# A nanobody against the TrfB repressor protein of Xenorhabdus vietnamensis

The binder covered a mostly helical surface, mixing charged and hydrophobic side chains, on the TrfB transcriptional repressor protein domain-containing protein of Xenorhabdus vietnamensis. All structures and binding effects here were predicted by computation, not measured in a laboratory.

Target sequence: MKMAQKRQITQDEWERILPAIKARFSDSTTEIGYSVFVKGERQIDVAAQMGVTKQNVGLASKAIWTF

Starting nanobody (VHH): QVQLQESGGGLVMTGGSLRLSCAVSGRTDSVEGTAWFRQAPGKEREFVSGMSYFIGSTYSADSVKDRFTISRDKTKNTVYLQMNSLKPEDTAVYYCAAARRFILARKGLPGAYDYWGQGTQVTVSS

In silico complex, binder last:
Amino acid sequence: MKMAQKRQITQDEWERILPAIKARFSDSTTEIGYSVFVKGERQIDVAAQMGVTKQNVGLASKAIWTF
Amino acid sequence: QVQLQESGGGLVMTGGSLRLSCAVSGRTDSVEGTAWFRQAPGKEREFVSGMSYFIGSTYSADSVKDRFTISRDKTKNTVYLQMNSLKPEDTAVYYCAAARRFILARKGLPGAYDYWGQGTQVTVSS
């Protein structure tokens, strides 16, 4: 079975990079990044949970991934 | 299964200080954030201060932000609330709460927290 590759960050990696993330991004963007990349939640579900648009989640996610 | 036990409450004069402790036991690795709430007689339970373990930030209600500091000793699984410059208005039962899922937009809502301690009384006399 072929599985699609998913952008993910381990908990240990998150803890290592968190100080740099906090220095650059808002707490809201940091929350999005954790939910999407560490917990593996879908962007549409994160958007619903946080009461923001999927587009905002997508932009925040891209900003953290390319950082 | 997370258990919370507050301690450190008591009677203190206006201007005094107290440090509350919240011992966290059980599945402590399942907790994403903790907070302190308080409830005075005849009032609703209100958010005091909280922290997210994965954002790494702390948050405090405006009425206490210059006087109260939340902190955590991960090795002891204990959360603290340092309360300085206490006022009679701070008199309340203080509760420690823990959330399996920390949601920033809901940090101040009691319903966002899954586990609660029994509370500790803080009384500030004039």

Numbering ran sequentially along each chain, without an antibody scheme. All mutations were in the binder, made on the best design so far (the baseline), and were discarded unless noted.

## 1. p.Phe102Lys and p.Arg106Asn

In CDR3, Phe102 grazed target Glu31, and Arg106 hydrogen-bonded to the backbone of target Gln49. The predicted call was greatly reduced binding. No reliable pose emerged; asparagine may have been too short to reach that backbone.

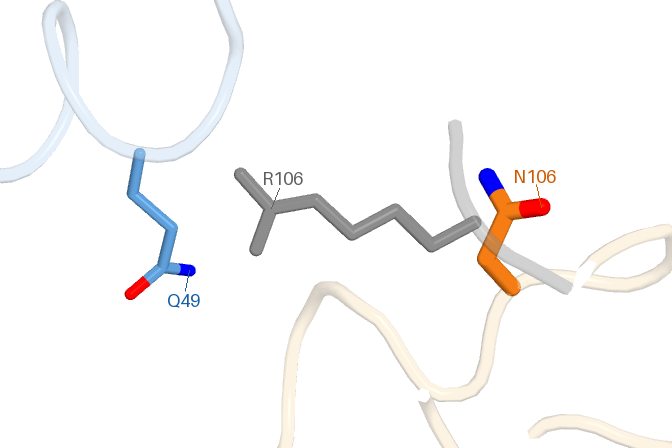
p.Arg106Asn overlaid on the baseline pose near target Gln49, with the old side chain gray, the new one orange and target residues blue. In every panel, a dashed line is a polar contact in that particular model; the discussion ignores those that don't recur across predictions.

## 2. p.Glu32Asp and p.Gly56Asn

CDR1's Glu32 formed a salt bridge with target Lys39, and the backbone of CDR2's Gly56 hydrogen-bonded to target Lys22. The mutations were predicted to render the binder less potent at binding. Both interactions survived and binder Arg101 gained a hydrogen bond to target Ser35, so the contacts did not explain the decline.

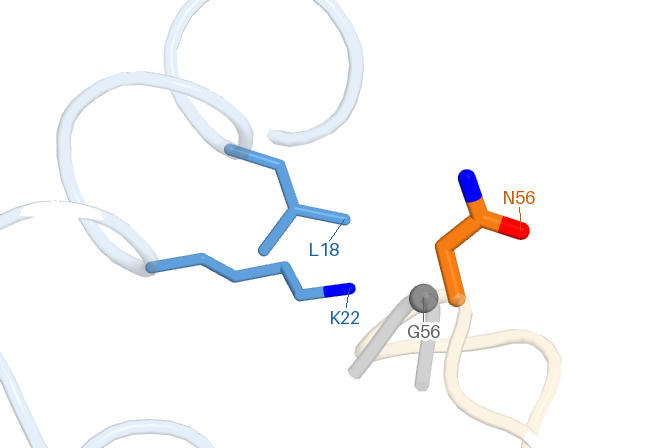
p.Gly56Asn beside target Leu18 and Lys22.

## 3. p.Gly56Ser and p.Arg106Leu

Both original residues hydrogen-bonded to the target, Gly56 to Lys22 and Arg106 to the Gln49 backbone. Modelled target engagement fell far below the baseline. The binder could not be placed with confidence, perhaps partly because leucine's side chain cannot donate a hydrogen bond.

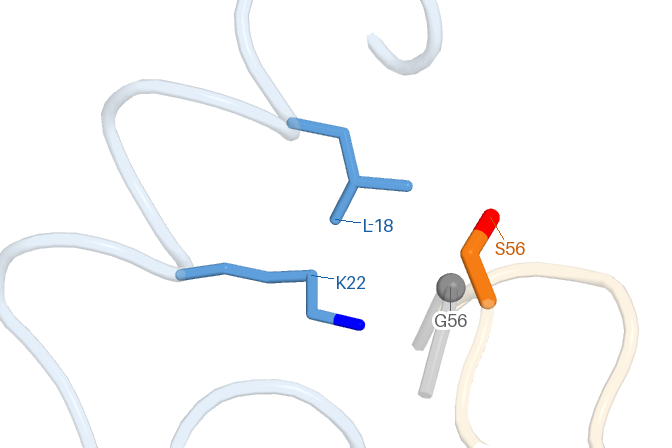
p.Gly56Ser near target Leu18 and Lys22.

## 4. p.Phe54Tyr and p.Ile103Tyr

CDR2's Phe54 lay against target Glu31 and Tyr34, with a backbone hydrogen bond to Trp14; CDR3's Ile103 rested on target Gln49. Where both became tyrosine, predicted affinity dropped steeply. Tyr54 exchanged target Glu31 for Gln11, Tyr103 stayed on Gln49, and binder Lys74 and Leu104 gained contacts. None of this clearly accounted for the loss.

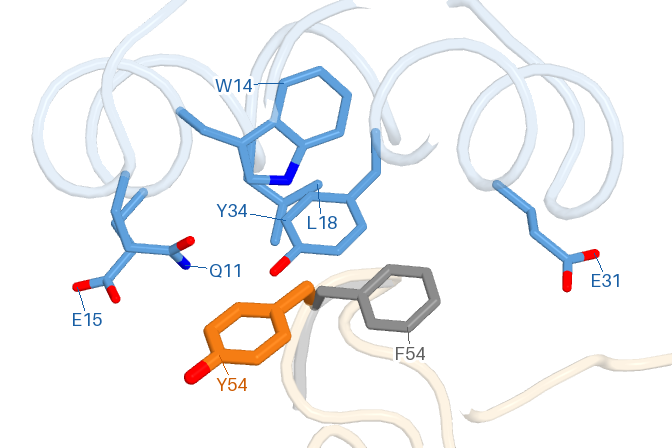
p.Phe54Tyr among target Gln11, Trp14, Glu15, Leu18, Glu31 and Tyr34.

## 5. p.Phe54Glu and p.Gly56Asp

Acids replaced Phe54, which touched target Trp14, Glu31 and Tyr34, and Gly56, which bonded to target Lys22. This binder was predicted to stick far worse than the baseline. Its pose was uncertain; losing a ring and adding negative charge near target Glu31 were plausible causes.

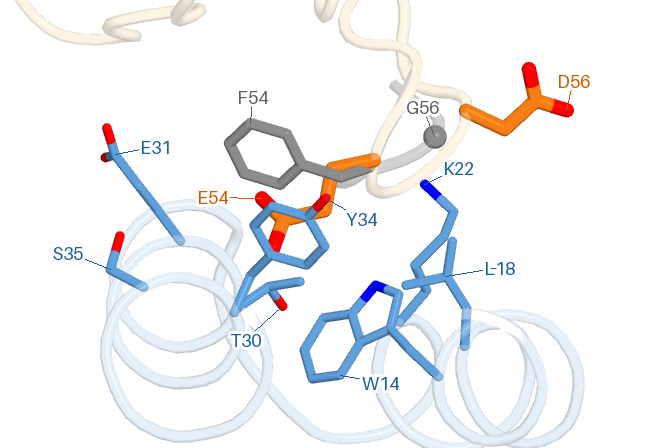
p.Phe54Glu and p.Gly56Asp overlaid on the baseline pose near target Trp14, Lys22, Glu31 and Tyr34.

## 6. p.Phe54Trp and p.Ser57Thr

Phe54 sat against target Glu31 and Tyr34, while CDR2's Ser57 hydrogen-bonded to target Lys22 and Asp27. Carrying both mutations, the binder bound much worse in the model. No dependable pose resulted, so the extra bulk at either position could only be suspected.

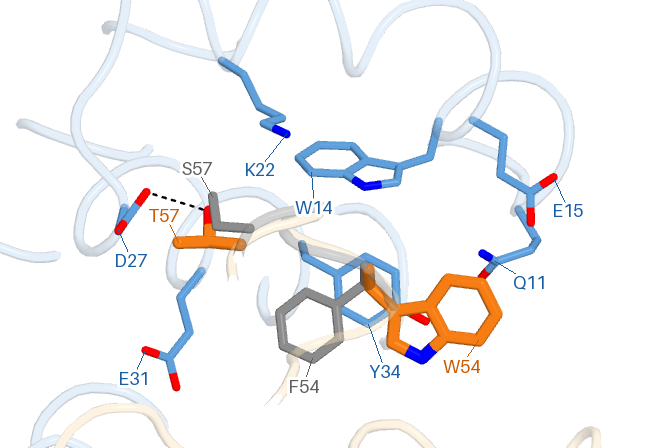
p.Phe54Trp and p.Ser57Thr near target Trp14, Lys22, Asp27 and Tyr34.

## 7. p.Phe54Tyr and p.Ile55Tyr

Next to Phe54 and its contacts with target Glu31 and Tyr34, Ile55 leaned on target Asp27 and Thr30. The prediction for this pair was sharply reduced binding. The complex had no settled arrangement; adjacent tyrosines may have crowded CDR2 against the helices.

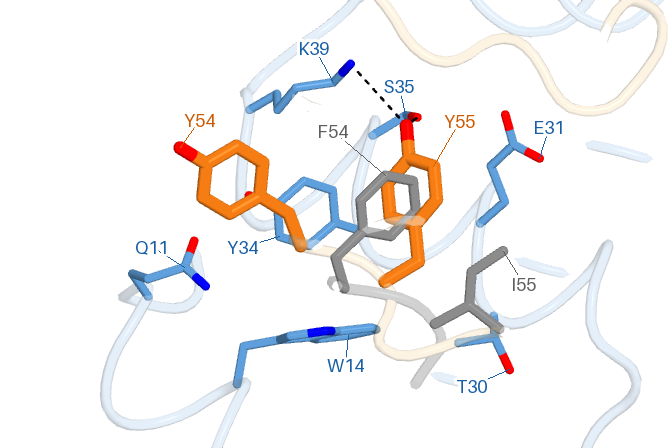
p.Phe54Tyr and p.Ile55Tyr near target Trp14, Thr30, Glu31 and Tyr34.

## 8. p.Arg101Gln and p.Arg106Asp

CDR3's Arg101 formed a salt bridge with target Glu41 and a hydrogen bond to Gln49, though it lay near the like-charged Lys39. Arg106 bonded to the target's Gln49 backbone. Replacing both was expected to make the binder far less potent. No trustworthy pose remained, possibly because this acid-rich surface suited a positively charged loop.

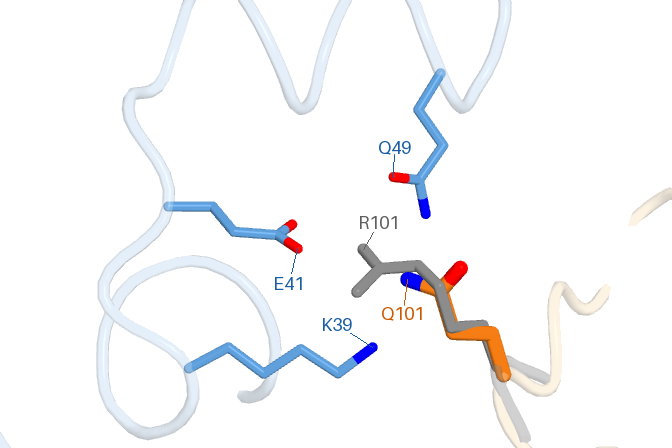
p.Arg101Gln near target Lys39, Glu41 and Gln49.

## 9. p.Ser57Gly and p.Arg101Leu

Ser57 bridged target Lys22 and Asp27, and Arg101 paired with target Glu41. Computed engagement was greatly reduced relative to the baseline. Placement was unreliable, consistent with removing polar anchors from both loops.

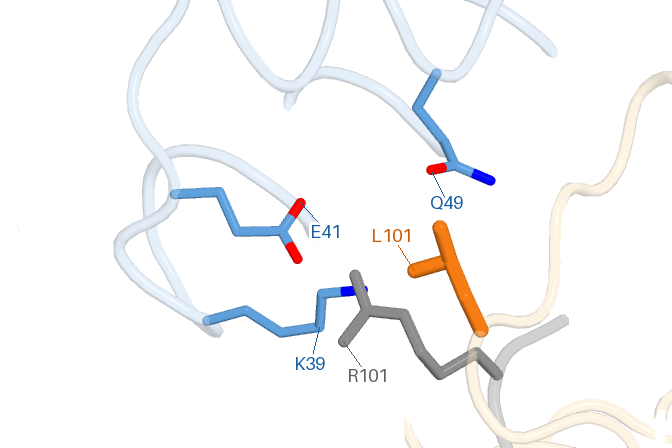
p.Arg101Leu near target Lys39, Glu41 and Gln49.

## 10. p.Gly56Arg and p.Phe102Trp

Gly56 met target Lys22 through its backbone, and Phe102 only brushed target Glu31. With both enlarged, predicted affinity fell steeply. No convincing pose was found; arginine might have crowded or repelled Lys22.

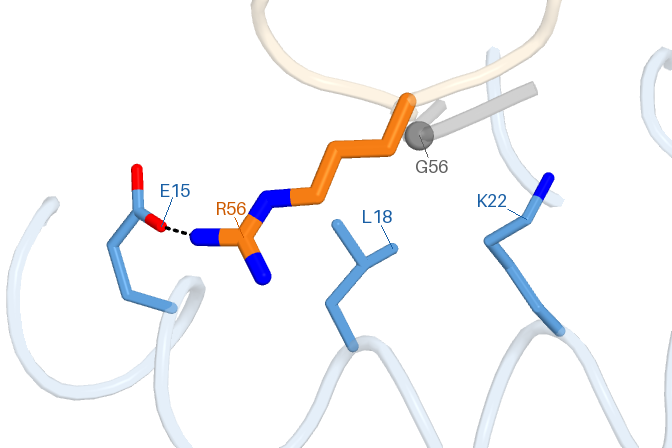
p.Gly56Arg near target Glu15, Leu18 and Lys22.

## 11. p.Ile55Leu and p.Tyr59Lys

Ile55 contacted target Asp27 and Thr30, while CDR2's Tyr59 lay on and hydrogen-bonded to Asp27. The binder bearing these mutations was modelled as sticking far worse. Its position was uncertain, hinting that an opposite charge could not substitute for a ring beside Asp27.

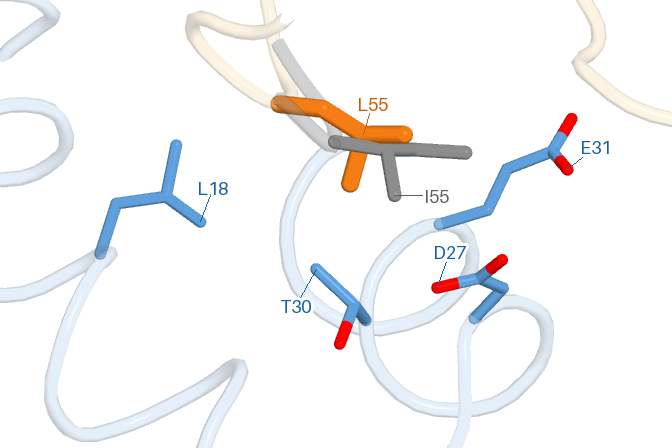
p.Ile55Leu among target Leu18, Asp27, Thr30 and Glu31.

## 12. p.Tyr59Lys and p.Arg106Ser

Tyr59 engaged target Asp27, and Arg106 reached the backbone of target Gln49. Carrying lysine and serine instead, the binder was predicted to bind much worse. Again no pose was credible; the lost ring, the shortened reach or both may have mattered.

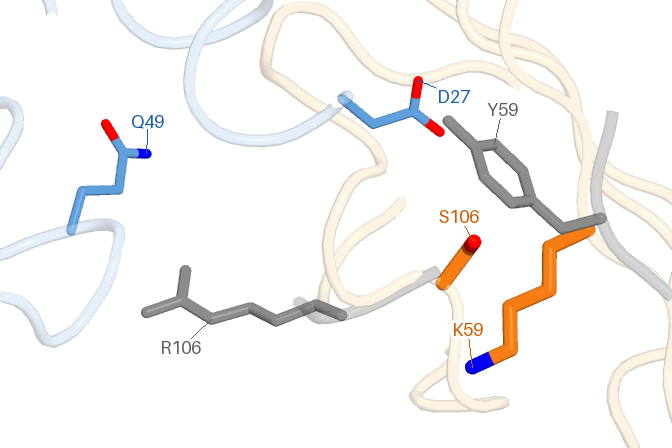
p.Tyr59Lys and p.Arg106Ser with target Asp27 and Gln49.

## 13. p.Ile103Trp and p.Leu104Ile

In CDR3, Ile103 touched only target Gln49; Leu104 rested on target Asp27 and hydrogen-bonded through its backbone to Glu31. The predicted call was greatly enhanced binding, and this variant became the baseline.

Trp103 spread across target Glu31, Val46, Gln49 and Met50, while Ile104 kept the old contacts and added packing against Glu31. Binder Glu32 gained packing and a hydrogen bond with target Tyr34, Phe54 shifted from target Glu31 to Gln11, and Arg101 lost its like-charge contact with target Lys39. The broad indole probably buried the hydrophobic Val46 and Met50 patch, although neither mutation was tested alone.

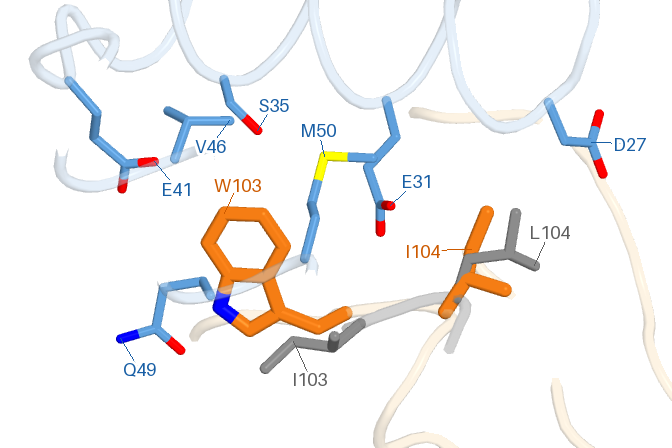
p.Ile103Trp and p.Leu104Ile near target Asp27, Glu31, Val46, Gln49 and Met50.

## 14. p.Gly56Ser and p.Trp103Ile

Gly56 bonded to target Lys22, and Trp103 covered target Glu31, Val46, Gln49 and Met50. These mutations were predicted to leave the binder far less potent. Ser56 kept the backbone bond, but Ile103 reached only Gln49. Binder Glu32 lost target Tyr34, and Arg101's like-charge contact with target Lys39 returned. This supported a role for the indole, though serine could have shared the blame.

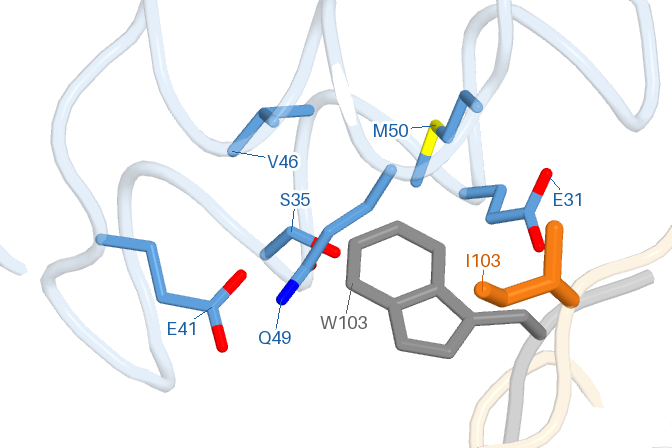
p.Trp103Ile near target Glu31, Val46, Gln49 and Met50.

## 15. p.Ile55Leu and p.Ser57Gly

Ile55 now lay against target Asp27, Thr30 and Glu31, with a backbone bond to Lys22; Ser57 bonded to Lys22 and Asp27. Predicted engagement was far below the baseline. Leu55 traded target Asp27 for Tyr34, Gly57 made no lasting contact, and binder Tyr59 lost its hydrogen bond to Asp27. Unravelling the network around Asp27 was the likely cost.

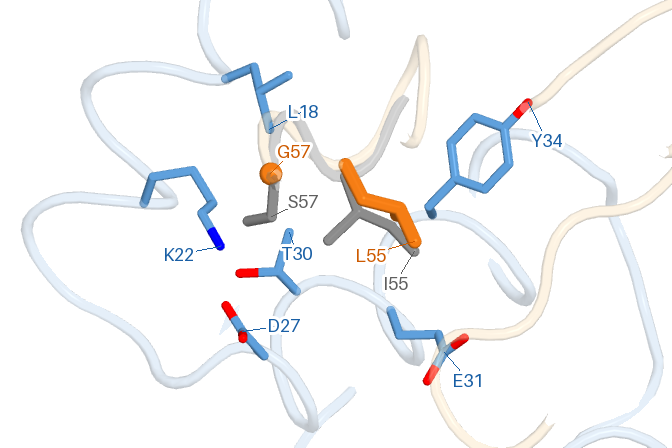
p.Ile55Leu and p.Ser57Gly near target Lys22, Asp27, Thr30, Glu31 and Tyr34.

## 16. p.Phe54Asp and p.Tyr59Leu

Phe54 nestled against target Gln11, Glu15 and Tyr34, with its backbone bonded to Trp14; Tyr59 hydrogen-bonded to target Asp27. Where both rings were removed, computed affinity plunged. No firm pose emerged, and aspartate near target Glu15 may have added repulsion to the lost packing.

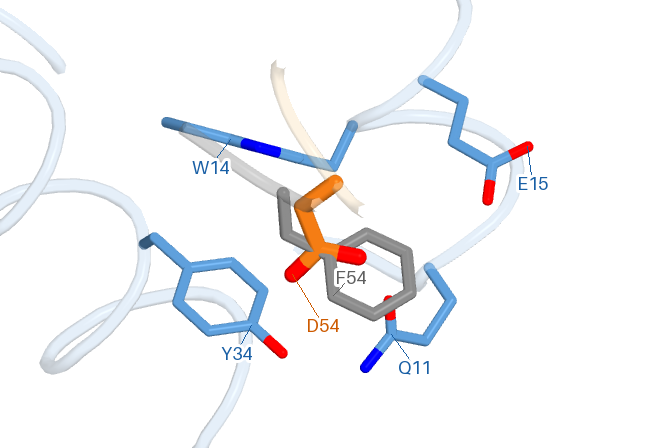
p.Phe54Asp overlaid on the baseline pose near target Gln11, Trp14, Glu15 and Tyr34.

## 17. p.Tyr59Trp and p.Ala105Val

Tyr59 hydrogen-bonded to target Asp27, whereas CDR3's Ala105 had no persistent target contact. This binder was predicted to stick better, and it became the baseline. Trp59 lay against Asp27 without the hydrogen bond, and Val105 lightly touched target Gln49 and Met50. Added surface coverage at either position could have explained the gain.

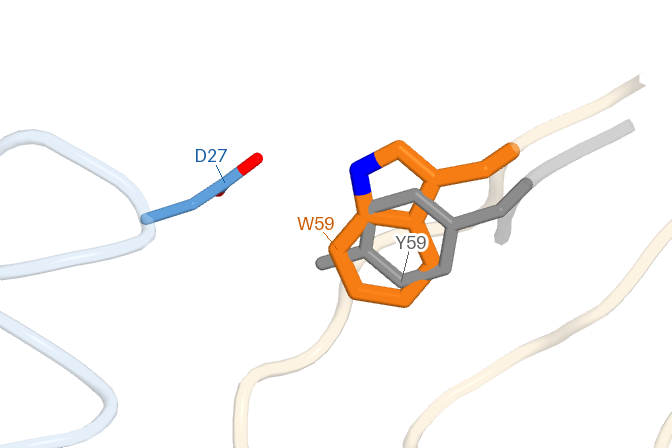
p.Tyr59Trp beside target Asp27.

## 18. p.Arg101Ile and p.Ile104Phe

Arg101 hydrogen-bonded to target Ser35, lay along Lys39 and paired with Glu41. Ile104 sat on target Asp27 and Glu31, with a backbone bond to the latter. Carrying both mutations, the binder was computed to bind far worse. The pose was unresolved; isoleucine could not form the salt bridge, and phenylalanine may have been too bulky.

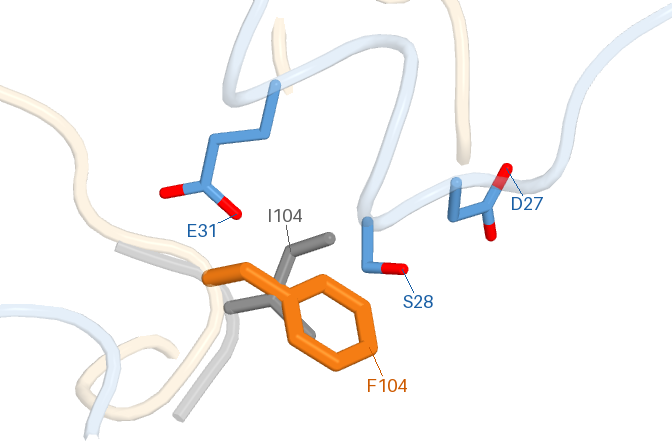
p.Ile104Phe near target Asp27, Ser28 and Glu31.

## The final design and what the target wanted

Variant 17 was the best overall, carrying p.Tyr59Trp, p.Ile103Trp, p.Leu104Ile and p.Ala105Val. It was predicted to bind far better than the starting nanobody, with a confidently modelled interface.

Final sequence: QVQLQESGGGLVMTGGSLRLSCAVSGRTDSVEGTAWFRQAPGKEREFVSGMSYFIGSTWSADSVKDRFTISRDKTKNTVYLQMNSLKPEDTAVYYCAAARRFWIVRKGLPGAYDYWGQGTQVTVSS

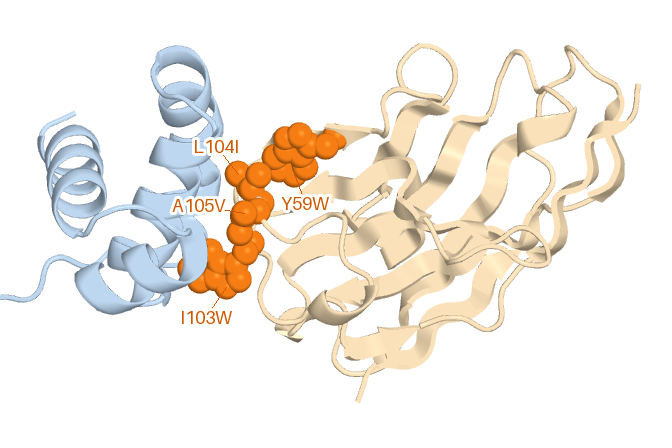
The final complex, with the target pale blue, the binder pale orange and side chains differing from the start as orange spheres.

In CDR3, the predictions favored tryptophan at 103 over target Val46 and Met50, isoleucine at 104 against Asp27 and Glu31, and valine at 105. Long, positively charged arginines at 101 and 106 reached target Glu41 and Gln49, respectively.

In CDR2, they favored phenylalanine at 54 against target Tyr34, isoleucine at 55 against Asp27 and Thr30, glycine at 56 beside Lys22, serine at 57 bridging Lys22 and Asp27, and an aromatic ring at 59, best as tryptophan. Binder Glu32 and framework Lys74 added salt bridges to target Lys39 and Glu15.

The predictions argued against acids or larger rings at 54, any tested side chain at 56, non-aromatic residues at 59, and removing the Ser57 hydroxyl or either arginine. Because mutations always came in pairs, these preferences for individual positions remained inferences.